# Reshaping a minibinder for a bacterial DUF2237 domain-containing protein

Target, the DUF2237 domain-containing protein: MSEQKNVLGTALKSCCLKPKTGFYRDGFCRTDNHDYGRHVVCAIMTQEFLEYTASRGNDLSTPNPFFDFLGLKPGDKWCLCALRWLEAYQNGVAPEVVLESTHQSALDVIKKEYLFEKAYSNVNA

Starting binder, 63 residues: QTLIEKQIKEAEKLYEKYIEYLKALKKGKKIKTFSPAVRKRLKKIIKKGKKMSRKEFLKWYFL

Predicted structure:
């Protein structure tokens, strides 16, 4: 089940298990041909990104119990749609990404240097 | 963004498949219109007894 790889070429790590994120809702940014959104970028939410992406029609902050969706807050990890992350990057508001949890196919639409520029580092924690 | 709009347009046809899936379940028929992962997520929604509108379905699918 863990044969999918991250952008570093190693085994894909979990992104968030509580709440479970990802197209499969299994905590991993896994994808397949039916994942039209390409939920492959494991990102750490900021208030700035959440406000920006909502203004673009991508509301990730409003809870929706019917969807079993709690709404995201700053600090939460989530498997973002690749094009939504890229849109935010091009507008200077992309959140940091967890490279080990970001699926290799993100590179199909996002330049490697963009993702690595925004790489989250636990060294400063 | 044109690419995001194209992505959403391609996904709109999935709503008709969702409606077909609901009809098949009501008749006790098994169809494999969606992937196992999507069917698992859909079953949780279906247990709540409300049919999603087209707009709701697309929002749910892209979360």
């Amino acid at each position: 089940m863990s044969e999918q790889k991250n952008v570093l070429g190693t085994a894909l790590k979990s992104c968030c298990l509580k709440p479970k994120t990802g197209f499969y809702r299994d905590g991993f940014c896994r994808t397949d041909n039916h994942d039209y959104g390409r939920h492959v970028v494991c990102a750490i939410m900021t208030q700035e990104f959440l406000e920006y992406t909502a203004s673009r029609g991508n509301d990730l902050s409003t809870p929706n119990p019917f969807f079993d969706f709690l709404g995201l807050k700053p600090g939460d990890k989530w498997c973002l749609c690749a094009l939504r992350w890229l849109e935010a990057y091009q507008n200077g508001v992309a959140p940091e990404v967890v490279l080990e949890s970001t699926h290799q196919s993100a590179l199909d639409v996002i330049k490697k240097e963009y993702l690595f520029e925004k790489a989250y580092s636990n060294v400063n924690a | 963004q044109t690419l995001i709009e194209k992505q959403i347009k391609e996904a709109e046809k999935l709503y008709e498949k969702y409606i077909e899936y609901l009809k098949a379940l009501k008749k006790g028929k098994k169809i494999k219109t969606f992937s196992p992962a999507v069917r698992k997520r859909l079953k949780k929604i279906i247990k709540k007894g409300k049919k999603m509108s087209r707009k709701e379905f697309l929002k749910w699918y892209f979360l």

The target's site is mostly loops, presenting the aromatic rings of Phe23, Tyr24, Tyr36, Phe66 and Phe67, along with a helix carrying Leu83 and Arg84. All structures and changes in binding here are computed, not measured. Below, residues are the binder's unless assigned to the target.

## Design 1

What does Leu63→Arg do at the binder's C-terminus?

Result: It is predicted to be strongly deleterious. Arginine keeps contact with target Phe69 and reaches target Leu60, but loses target Phe67 and changes backbone hydrogen-bond partners. A charge probably suits this oily patch poorly.

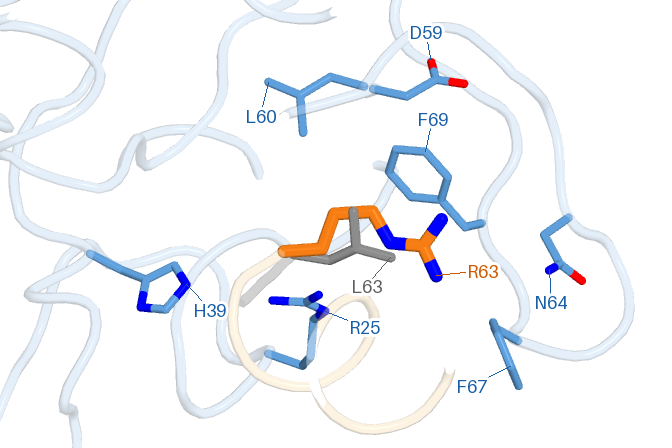
Leu63→Arg, with the old side chain gray, the new one orange, and target residues including Leu60, Phe67 and Phe69 blue. In every panel, a dashed line is a polar contact in that particular model; only those that persist from model to model count as bonds in the text.

## Design 2

How does Gln1→Lys + Ile4→Trp + Phe62→Asn fare?

Result: It ranks far lower. Position 1 stays off the interface and Trp4 keeps isoleucine's partners, while Asn62 gives up packing against target Tyr36 and Gly37. Losing that ring is a plausible cause, though not isolated.

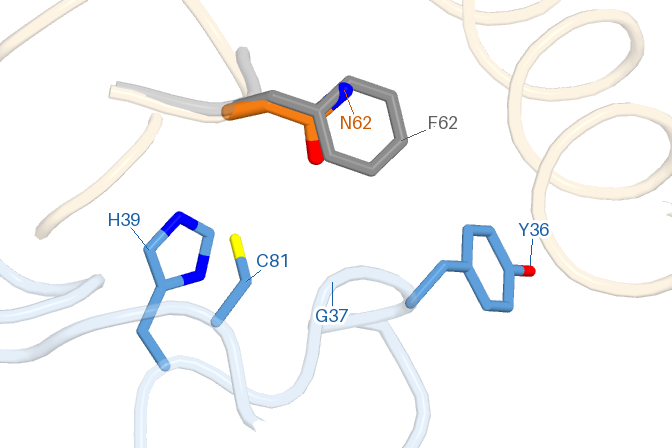
Phe62→Asn beside target Tyr36, Gly37 and His39.

## Design 3

What follows from Ile4→Tyr + Glu10→Phe + Tyr61→Lys?

Result: The modelled interaction gets much weaker. Tyr61 had rested against target Phe23 and Tyr36, but the new complex cannot be placed reliably, so contacts cannot apportion blame.

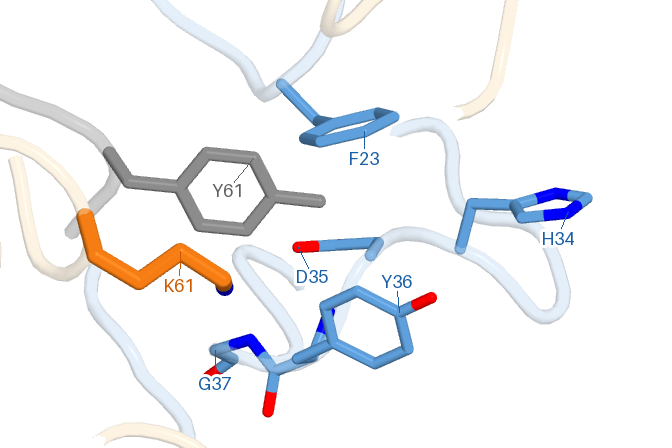
Tyr61→Lys with target Phe23, His34 and Tyr36.

## Design 4

Where does Leu3→Trp + Lys50→Tyr + Leu63→Met rank?

Result: It ranks far below the running best. All three keep their packing partners, but Met63's backbone bonds to target Trp78 instead of target Arg25 and His39. The terminus may sit differently, or bulky Trp3 may disturb the first helix.

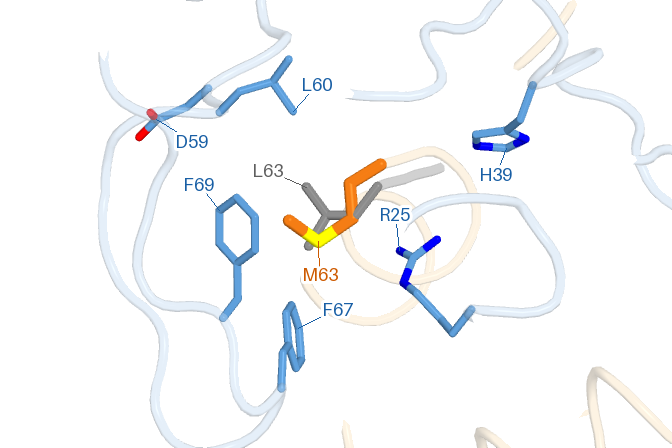
Leu63→Met among target Arg25, His39, Phe67 and Phe69.

## Design 5

What about Lys50→Tyr alone?

Result: It is predicted to be neutral and is not kept. Either side chain lets this loop lean on target Phe66. Design 4's drop therefore probably involves its other swaps.

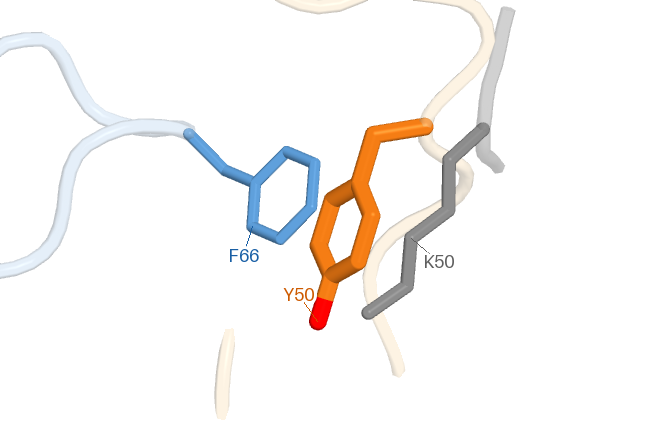
Lys50→Tyr beside target Phe66.

## Design 6

What is the effect of Gln7→Glu + Glu10→Leu + Val38→Met?

Result: The set is expected to enhance affinity and becomes the running best. In the first helix, Glu7 trades a hydrogen bond to target Tyr36's backbone for a salt bridge with target Arg38, while Leu10 offers that tyrosine a nonpolar surface. Met38 still meets target Phe23. Charge pairing and packing may both contribute.

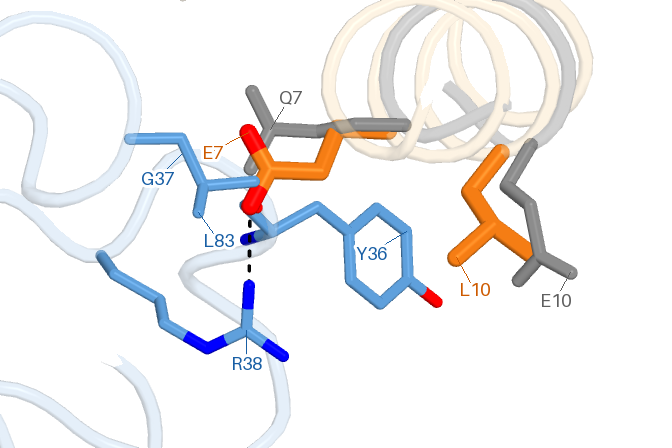
Gln7→Glu + Glu10→Leu near target Tyr36, Arg38 and Leu83.

## Design 7

How does the third helix take Lys59→Ile + Tyr61→His?

Result: The pair is predicted to be harmless, but is not adopted. Ile59 still touches target Phe67. His61 loses the bond to target His34 yet stays against target Phe23 and Tyr36, suggesting that a smaller ring can serve.

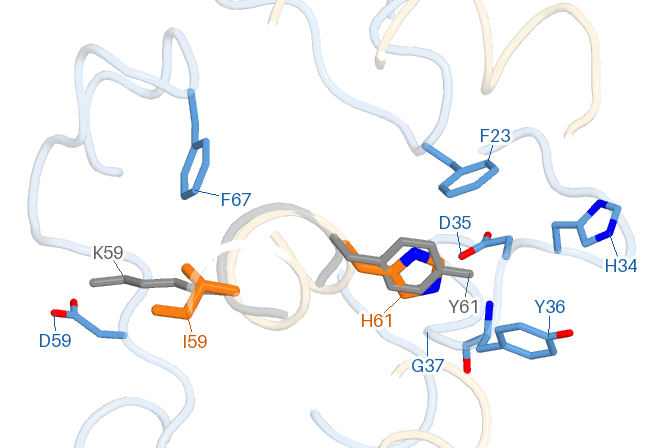
Lys59→Ile + Tyr61→His with target Phe23, Tyr36 and Phe67.

## Design 8

What happens with Leu10→Gly + Glu56→Lys + Trp60→Ser?

Result: Affinity is expected to fall sharply. Gly10 hardly reaches target Tyr36, Ser60 offers target Phe67 less surface than tryptophan, and position 56 stays peripheral. Reduced hydrophobic cover may be responsible, perhaps with glycine loosening the helix.

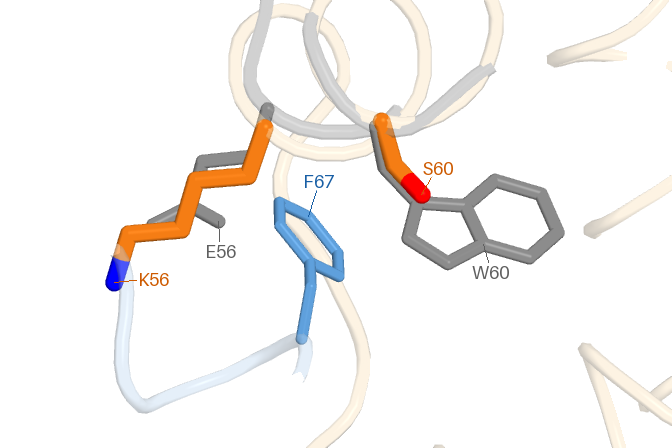
Glu56→Lys + Trp60→Ser near target Phe67.

## Design 9

How does Leu10→His + Met52→Leu + Phe62→Trp compare?

Result: It ranks much lower. His10 and Leu52 retain their aromatic partners, but Trp62 leaves target Gly37 and His39 for target Asn58, Cys81 and Arg84. The larger ring may not fit phenylalanine's place, although the other swaps could contribute.

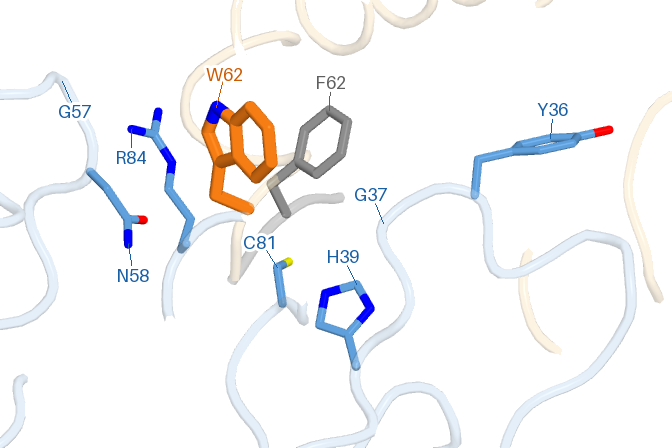
Phe62→Trp among target Gly37, His39, Asn58, Cys81 and Arg84.

## Design 10

What does Tyr61→Val do?

Result: It is predicted to be very harmful. Valine keeps the backbone bond to target His39, but loses packing against target Phe23 and Tyr36 and hydrogen bonds to target His34 and Tyr36. It appears too short to bridge these loops.

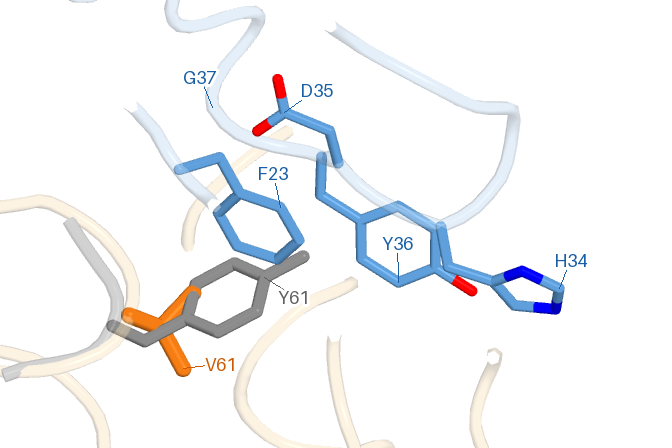
Tyr61→Val beside target Phe23, His34 and Tyr36.

## Design 11

Where does Glu56→Val, in the third helix, rank?

Result: It ranks about level, so Glu56 stays. Valine turns a glancing contact with target Phe67 into packing, which apparently adds little at this edge.

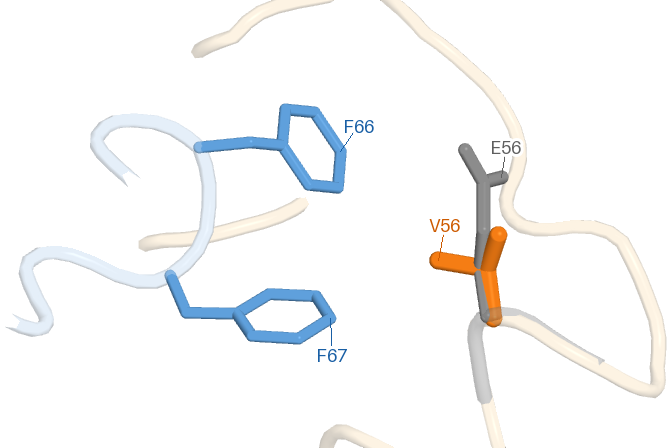
Glu56→Val near target Phe66 and Phe67.

## Design 12

How does Tyr61→Arg fare?

Result: The modelled interaction gets far weaker. Arginine still hydrogen-bonds to the target's backbone, but no longer packs against target Phe23 or Tyr36, and Glu7 loses its salt bridge. Length and polarity seem no substitute for a ring.

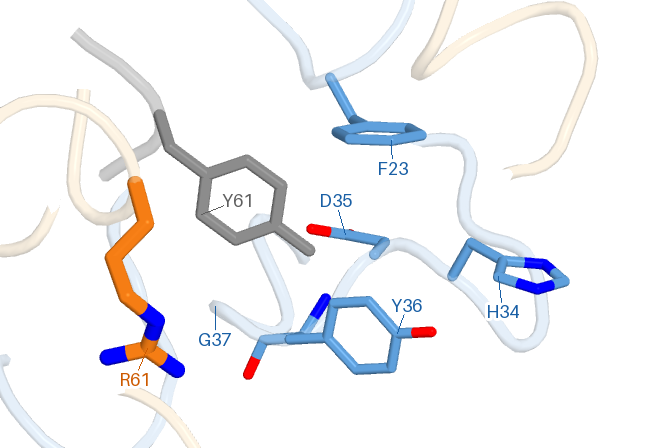
Tyr61→Arg beside target Phe23, His34 and Tyr36.

## Design 13

What comes of Glu7→Gln + Arg41→Val + Lys44→Glu?

Result: The combination is expected to reduce affinity greatly. Gln7 forfeits the salt bridge to target Arg38, Val41 cannot hydrogen-bond to target Phe23 as arginine did, and an acid replaces the lysine near target Asp68. Any of these could contribute.

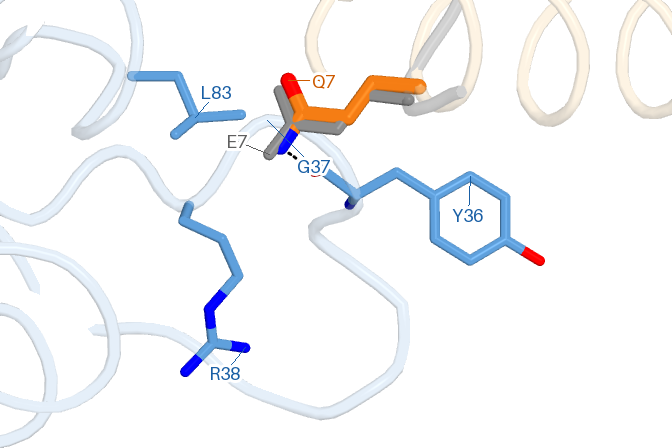
Glu7→Gln near target Tyr36, Arg38 and Leu83.

## Design 14

What does Ala37→Gly do near the start of the second helix?

Result: It is predicted to be beneficial and joins the running best. Packing against target Tyr24 gives way to a backbone hydrogen bond with target Asp32, which Ser35 now also bonds. Removing the methyl group probably permits a closer approach.

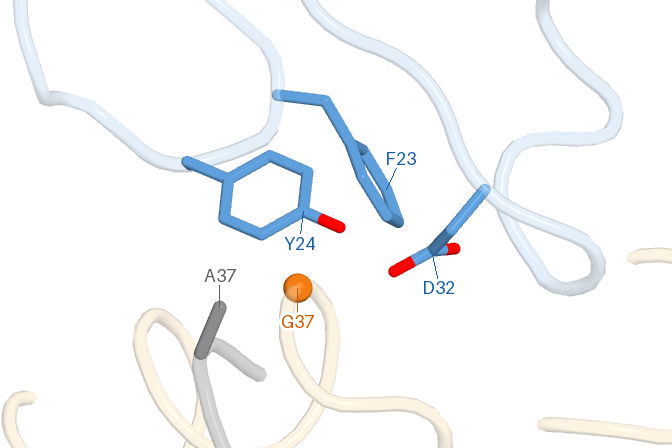
Ala37→Gly with target Phe23, Tyr24 and Asp32.

## Design 15

How does Lys17→Gln + Ser35→Pro + Met38→Gln compare?

Result: The modelled interaction is essentially unchanged, and the swaps are dropped. Gln17 makes no lasting contact, Pro35 loses hydrogen bonds to target Asp32 and His34, and Gln38 gains one to target Phe23's backbone. Gains and losses may cancel.

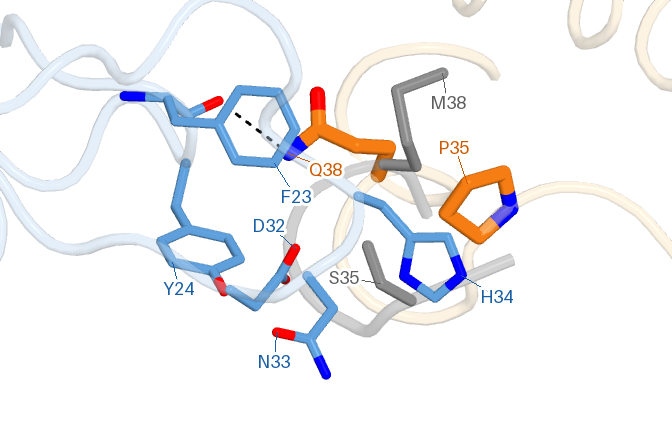
Ser35→Pro + Met38→Gln near target Phe23, Asp32 and His34.

## Design 16

What follows from Lys9→Glu + Lys44→Pro?

Result: The pair ranks higher and is carried forward. Before and after, position 9 has no stable partner and position 44 only grazes target Asp68. The contacts do not explain the gain.

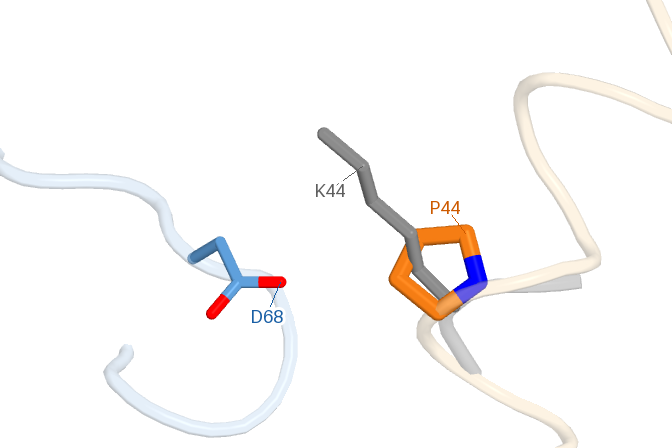
Lys44→Pro near target Asp68.

## Design 17

What is the effect of Ile4→Tyr + Pro36→Tyr + Tyr61→Trp?

Result: It is predicted to be deleterious. Tyr4 adds hydrogen bonds to target Leu83 and Arg84, and binder Tyr36 reaches target Met1. However, Trp61 loses bonds to target Tyr36 and His39, as does Ser35 to target Asp32. These losses may outweigh the additions.

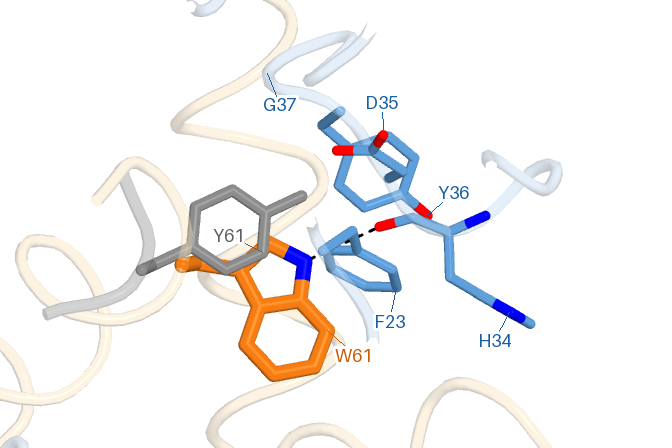
Tyr61→Trp beside target Phe23, His34 and Tyr36.

## Design 18

What happens with Ser35→Leu + Pro36→Asn + Lys40→His?

Result: The modelled interaction gets weaker. Neither Leu35 nor Asn36 holds a contact, His40 retreats from target Tyr24, and positions 35 and 37 lose their bonds to target Asp32. This stretch seems to disengage.

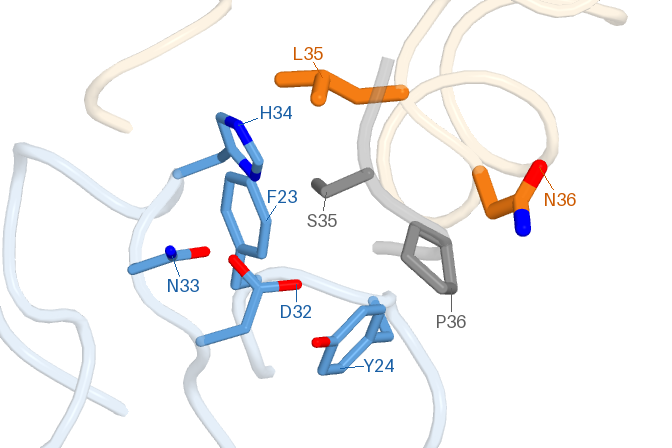
Ser35→Leu + Pro36→Asn near target Tyr24, Asp32 and His34.

## What the target wants

Best design overall: QTLIEKEIELAEKLYEKYIEYLKALKKGKKIKTFSPGMRKRLKPIIKKGKKMSRKEFLKWYFL

It carries Gln7→Glu + Lys9→Glu + Glu10→Leu + Ala37→Gly + Val38→Met + Lys44→Pro and ranks far higher than the start, with a confidently predicted interface.

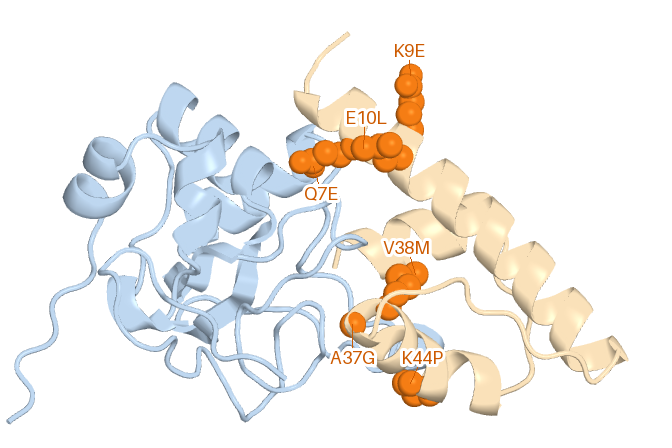
The final complex, target pale blue and binder pale orange, with changed side chains as orange spheres.

The predictions favor preserving the C-terminal trio: a ring that can hydrogen-bond at 61 (tyrosine or histidine) against target Phe23, phenylalanine at 62 against target Gly37, and leucine at 63 against target Phe67 and Phe69. Trp60 and Lys48 also remain in place, against target Phe67 and Phe66 respectively.

They favor glycine at 37, near target Asp32, and the combination of Glu7, Leu10 and Met38, although Glu7's salt bridge is absent from the final model. Glu9 and Pro44 are favored as a pair, for unclear reasons. Positions 50, 56 and 59 tolerate the hydrophobic replacements tried.

They disfavor valine or arginine at 61 and arginine at 63. Less certainly, since the swaps come in groups, they discourage replacing Phe62, shrinking Leu10 and Trp60, and giving up Glu7 together with Arg41.